User: A tryptophan on a strand, flanked by loops and helices, stands out at this site on a bacterial DUF2237 domain-containing protein. What makes a nanobody suit that surface?

Target sequence: MEMDESINVFGEALVGCGGDPVTGFFRDNKCNTSPQDVGSHTICIEASQQFLEFSRFKGNDLSTPRPEFNFDGIKPGDTWCLCAERWLEAYQGDRAPRVHLRKTHIKALEVVPIEILKKYALDLS

Starting nanobody: QVQLQESGGGLVQPGGSLRLSCAASGFTFSDYAMSWVRQAPGEGREWVSWITAYNGRIYYADSVKGRFTIARDNVKNTLYLLMDSLKSDDTAVYYCARIIYNDVVPTPERYWGQGTQVTVSS

Co-folded model of the target and the binder:
Amino acid sequence: MEMDESINVFGEALVGCGGDPVTGFFRDNKCNTSPQDVGSHTICIEASQQFLEFSRFKGNDLSTPRPEFNFDGIKPGDTWCLCAERWLEAYQGDRAPRVHLRKTHIKALEVVPIEILKKYALDLS
Amino acid sequence: QVQLQESGGGLVQPGGSLRLSCAASGFTFSDYAMSWVRQAPGEGREWVSWITAYNGRIYYADSVKGRFTIARDNVKNTLYLLMDSLKSDDTAVYYCARIIYNDVVPTPERYWGQGTQVTVSS
């Protein structure tokens, strides 16, 4: 499985998204992706309580620990490389979490326009 | 209940063409990304192509790029795979799958029904 070039939405080197919990499609703490990454795990979010509740309701439960997948659960304030389609779903439901654009892979723009992501950015200006 | 029914497989010679269809029912087809996966005897599943729900983005495995075309008809709730320039390596059972995105577990590709056999042989 070949990883796409590791660049962010600005065309710069992709910055790491986290380390506790471990995140990323490749579990390398960066929002890297590949053509086989169907979910486009490219958007680095900062989780909010509101988003986590919405995500659980929509069938993408990030709050409940899953020891069989070595996943301890995400709490408000944690960073995570979220499936871009799940971010879009949350945006459409007025529950989208804030994002780190420098930590978000440029491929996220295939799913969510940059102007929408900018409205939720933690790292502009 | 969710149902996916594949059809259109068969025996074809190398260089030939086939059109696979997948009739979907029991869910709102236009809301889901869809995919074709294939499984050759004694091998694991290999994704072939997928198409997103919202933007209509299309992705192909390198092994089929330029030869296969995925399409969806949201009015007929049908997914298609147009296969051209078929090779013996394309011999497999082809499954239609509904994609459900999950950040914690591997994104499950669901395939329903029995699949459709494609055999490329002289």

Model: Each step tests a change against the incumbent, the best design so far. All structures and binding effects here come from a computer's assessment of the interface, and none is measured.

User: The first step is Y101W, in the binder's CDR3. How does it fare?

Model: It is predicted to bind worse. Y101 rests against target V38, G39, E85 and R86, and its backbone hydrogen-bonds to R86. The tryptophan variant cannot be placed reliably, so crowding by the larger ring is only a guess. The start remains the incumbent.

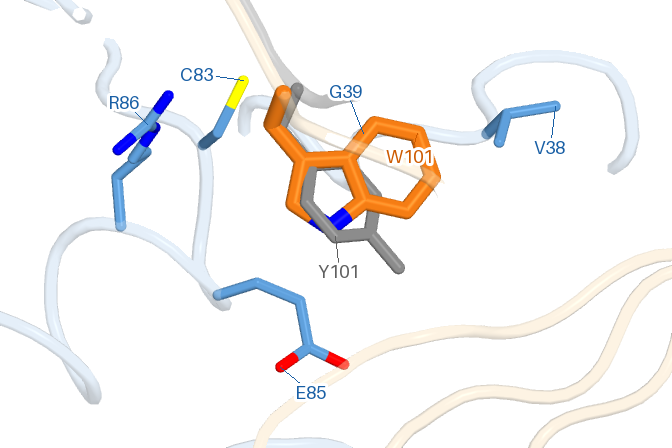
Y101W is shown near target V38, G39, E85 and R86, with the old side chain gray, the new one orange and target residues blue. Here and below, any dashes link polar atoms that lie close in one sampled model; the description keeps to bonds found in a majority of the models.

User: What about R57V, in CDR2?

Model: This too is predicted to bind worse. The binder's R57 lies against target E110 and forms a salt bridge with it. There is no dependable structure for the variant, but a short, uncharged valine could not keep that pairing.

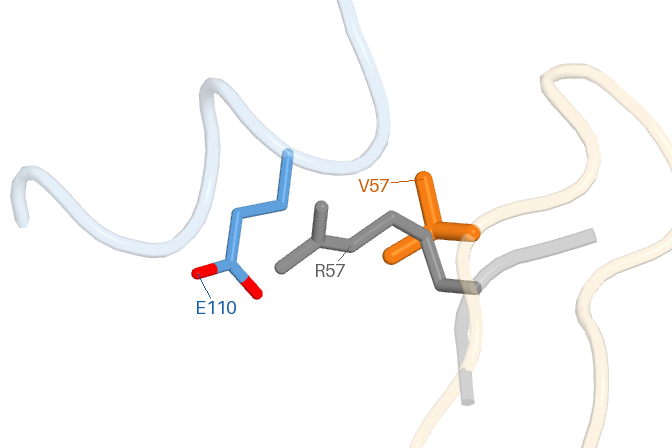
R57V is shown beside target E110.

User: And N55S, in the same loop?

Model: It is predicted to bind better and becomes the incumbent. N55 hydrogen-bonds to the backbone of target E110, whereas serine bonds to target E85 through both backbone and side chain and nestles against V111. The binder's T52 also gains a bond to E85. The small hydroxyl side chain probably lets CDR2 gather around that carboxylate.

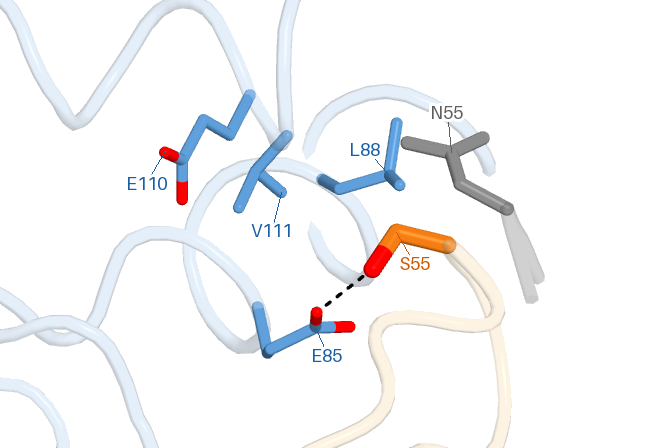
N55S is shown with target E85, L88, E110 and V111.

User: What does D103W do in CDR3?

Model: The variant is predicted to bind worse. D103 hydrogen-bonds to target R27, N60, W80 and the backbone of C83, while touching L62 and L82. Tryptophan merely leans on target F71 and W80. Aromatic contact seems a poor substitute for that polar network, and aspartate stays.

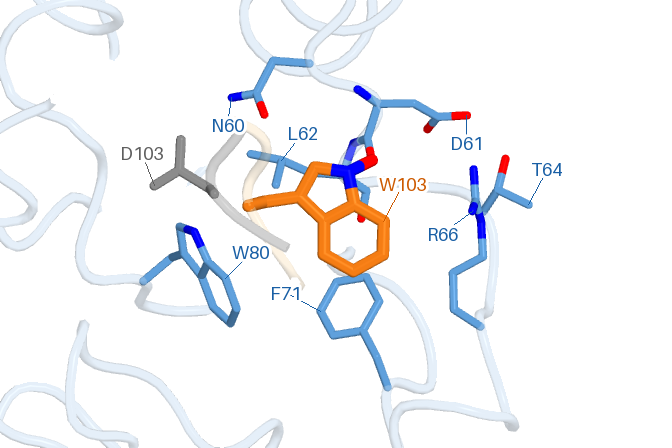
D103W is shown among target N60, L62, F71 and W80.

User: How about its neighbor, with N102Q?

Model: Glutamine is predicted to bind better, so it joins S55 in the incumbent. N102 hydrogen-bonds to target N60 and the backbone of G59, while Q102 only grazes these, D61 and R66. The binder's V104 leaves target R66 and F69 and meets W80. That shift may help, but the contacts do not clearly explain the gain.

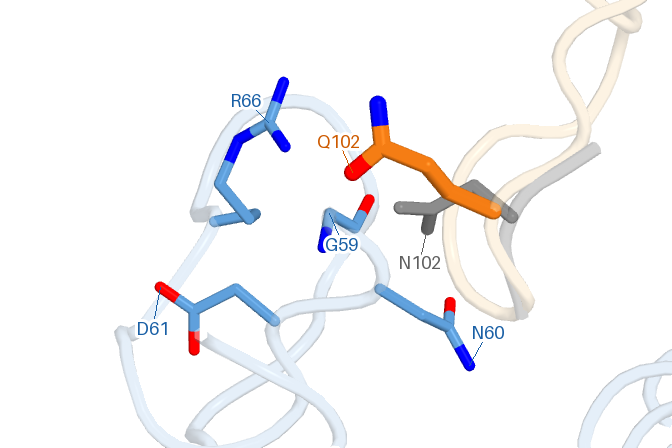
N102Q is shown with target G59, N60, D61 and R66.

User: What happens with W50D, in CDR2?

Model: It is predicted to bind about as well, and the incumbent stands. W50 covers target V38, whereas aspartate makes no lasting contact. The binder's R57 lets go of target V38 and E85 and pairs with E110, while binder Y54 reaches target Q92. Such gains may offset the losses.

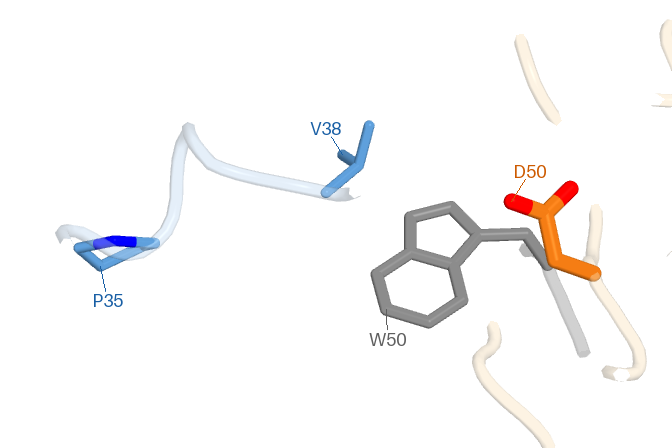
W50D is shown near target P35 and V38.

User: And if the step is S55G?

Model: Then the design is predicted to bind far worse. Glycine gives up serine's bonds to target E85 and its contact with V111. The binder's T52 and Y54 also lose their hydrogen bonds to target E85 and E89, respectively. Removing the hydroxyl and adding flexibility plausibly loosens this stretch of CDR2, so serine stays.

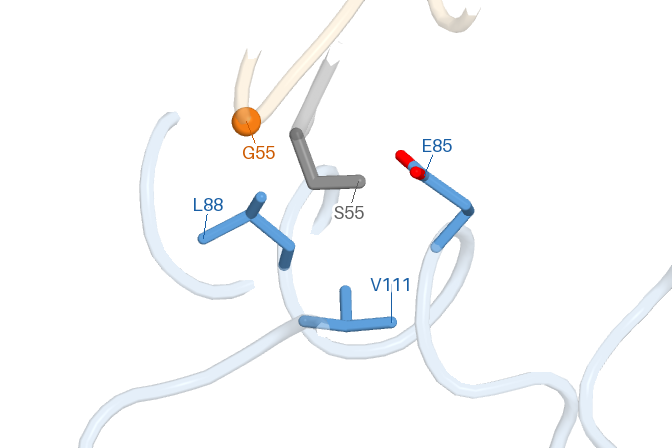
S55G is shown with target E85, L88 and V111.

User: How does W50S compare with the incumbent?

Model: It is predicted to bind worse. As with aspartate, position 50 loses target V38, and the binder's R57 moves its salt bridge from target E85 to E110. Losing the ring cannot be the whole reason, since aspartate is tolerated. The contacts leave the difference unresolved.

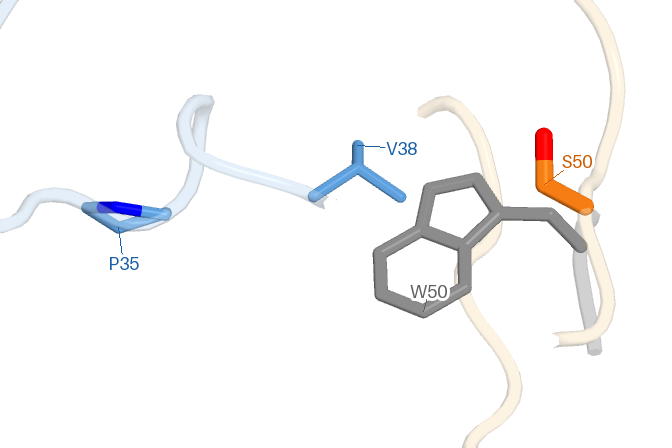
W50S is shown near target P35 and V38.

User: What does D103W do now that Q102 is present?

Model: Here it is predicted to bind far worse. The incumbent's D103 still bonds to target R27, N60, W80 and C83, and the variant yields no trustworthy arrangement. A bulky indole presumably cannot stand in for a compact carboxylate beside either neighbor.

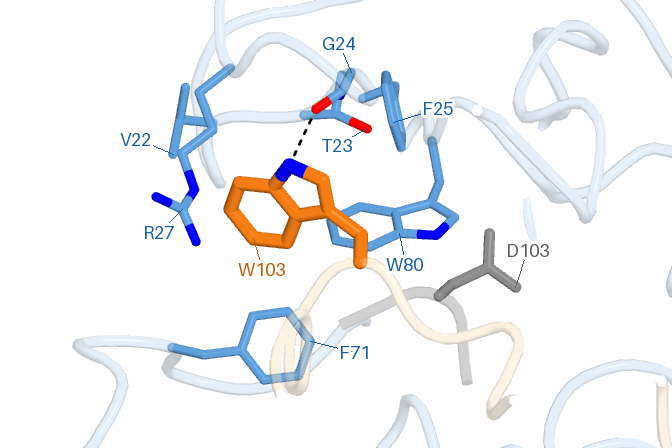
D103W is shown with target F25, R27, F71 and W80.

User: What about S55F?

Model: Phenylalanine is predicted to bind far worse. It has no hydroxyl to offer target E85, and its ring may be too large for the space serine occupies beside target V111. This is inference, because the variant's placement is uncertain.

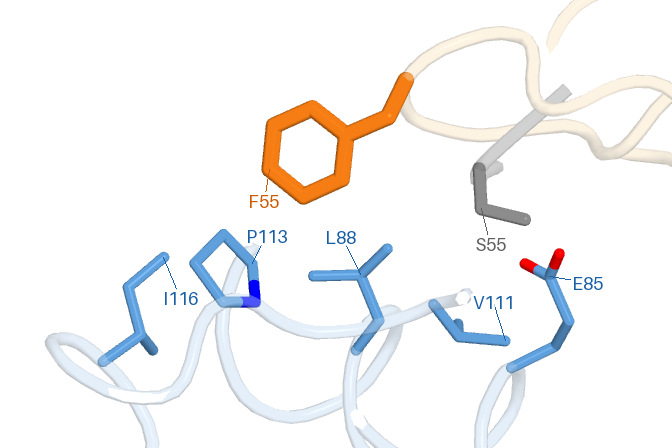
S55F is shown among target E85, L88, V111, P113 and I116.

User: And R57S?

Model: That change is predicted to bind worse and is set aside. In this incumbent, R57 forms a salt bridge with target E85, bonds to the backbone of V38 and touches V111. Serine just brushes target E110. Together with the valine result, this suggests the position benefits from arginine's reach and its charged, hydrogen-donating tip.

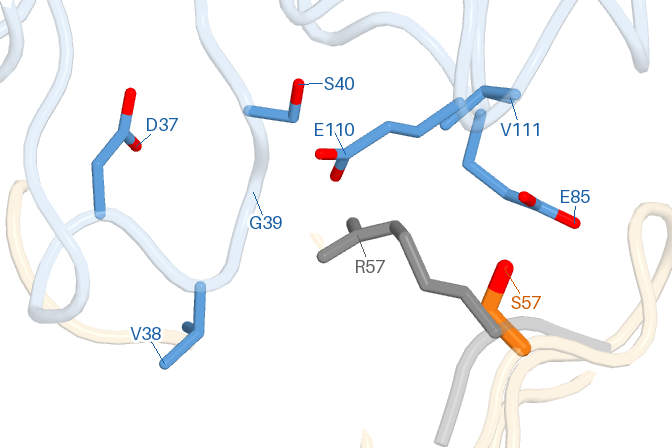
R57S is shown with target V38, E85, E110 and V111.

User: Back in CDR3, how does Y101L do?

Model: It is predicted to bind better and is carried forward with S55 and Q102. Leucine keeps tyrosine's contacts with target V38, G39 and E85 and the backbone bond to R86, though it no longer presses against R86. Binder R57 gains a bond to the backbone of target D37, and binder D103 a backbone bond to target H41. A smaller hydrophobic side chain may let the loops settle better, which would also fit tryptophan's result.

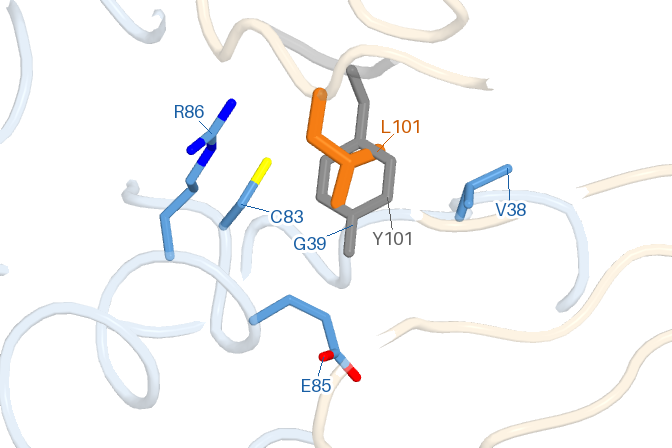
Y101L is shown with target V38, G39, E85 and R86.

User: What about I99V, in the same loop?

Model: Valine is predicted to bind worse. I99 touches target V38, but a side chain one carbon shorter holds no steady contact. Binder R57 also loses its bonds to the backbone of target D37 and V38, and binder L101 parts from target E85. Isoleucine's extra length appears to support this patch.

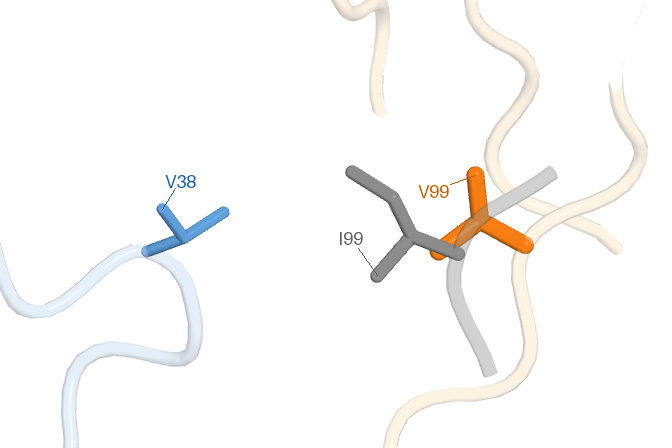
I99V is shown beside target V38.

User: How does A33F, in CDR1, turn out?

Model: It is predicted to bind worse. Alanine has no consistent contact, while phenylalanine reaches target E85. However, binder L101 loses target V38, and binder R57 loses its bonds to target D37 and V38. Although both find other contacts, the added ring seems to displace more useful ones.

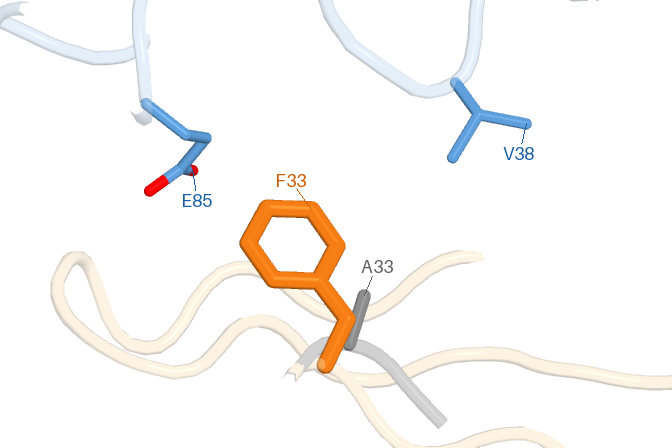
A33F is shown with target V38 and E85.

User: And Y54T, in CDR2?

Model: This variant is predicted to bind worse. Y54 lies along target L88 and E89, hydrogen-bonds to E89 and makes a backbone bond to E85. Threonine scarcely reaches target Q92. Binder T52 and the S55 backbone lose bonds to target E85, and binder D31 loses its salt bridge to target K58. The tyrosine probably braces CDR2 against the helix.

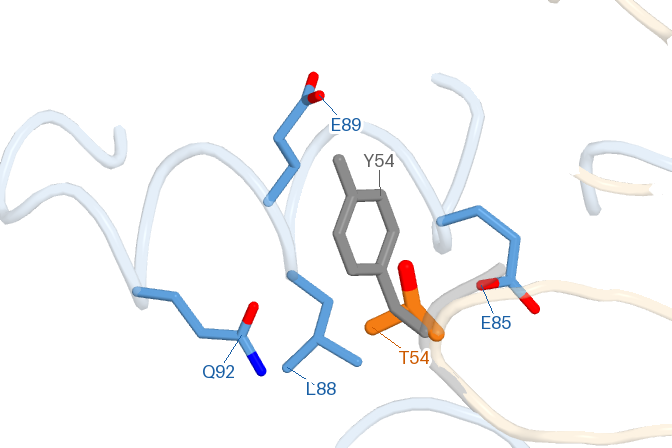
Y54T is shown with target E85, L88, E89 and Q92.

User: What does D103L do?

Model: It is predicted to bind far worse. Leucine retains backbone bonds to target R27 and N60 and touches H41 and W80, but loses aspartate's side-chain bonds to N60, W80 and the C83 backbone. Since leucine is much nearer aspartate's size than tryptophan is, polar chemistry likely matters here beyond fit alone.

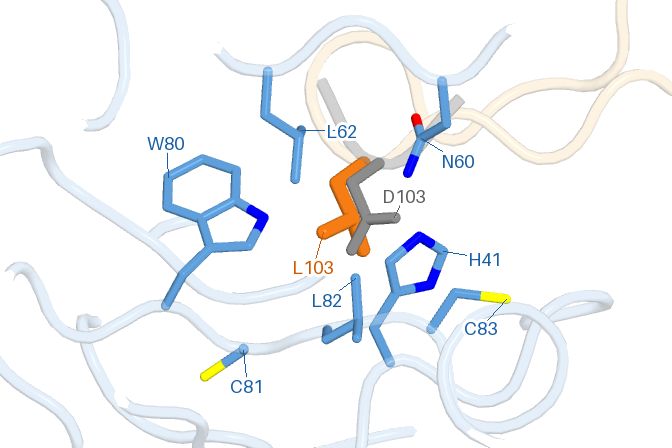
D103L is shown among target H41, N60, W80 and C83.

User: Which design comes out best overall?

Model: The incumbent carrying N55S, N102Q and Y101L. It is predicted to bind far better than the start, with moderate confidence in its modelled interface.

Final nanobody: QVQLQESGGGLVQPGGSLRLSCAASGFTFSDYAMSWVRQAPGEGREWVSWITAYSGRIYYADSVKGRFTIARDNVKNTLYLLMDSLKSDDTAVYYCARIILQDVVPTPERYWGQGTQVTVSS

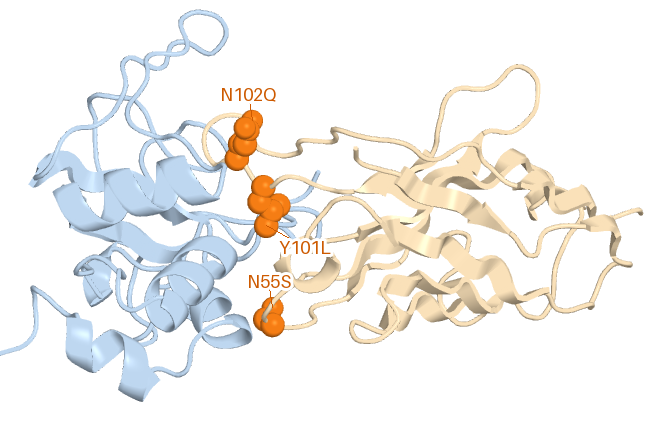
The whole final complex is shown with the target pale blue, the binder pale orange and side chains that differ from the start as orange spheres.

User: So what does this target want from a binder?

Model: In CDR3, the predictions favor aspartate at 103, hydrogen-bonding to target N60, W80 and the C83 backbone. Beside it they prefer glutamine to asparagine at 102, for unclear reasons. Around target V38 they favor medium-sized aliphatic side chains, the binder's I99 and L101, with a long arginine at 57 reaching the target backbone. Along the target helix bearing E85 and E89, they favor a small hydroxyl at binder position 55 and tyrosine at 54. Binder position 50 is less clear, accepting tryptophan or aspartate more readily than serine.

On the binder, the predictions argue against large rings at 33 and 55, tryptophan at 101, and shorter side chains at 54, 57 and 99. They weigh most heavily against replacing D103 with a hydrophobic residue or taking the hydroxyl from S55.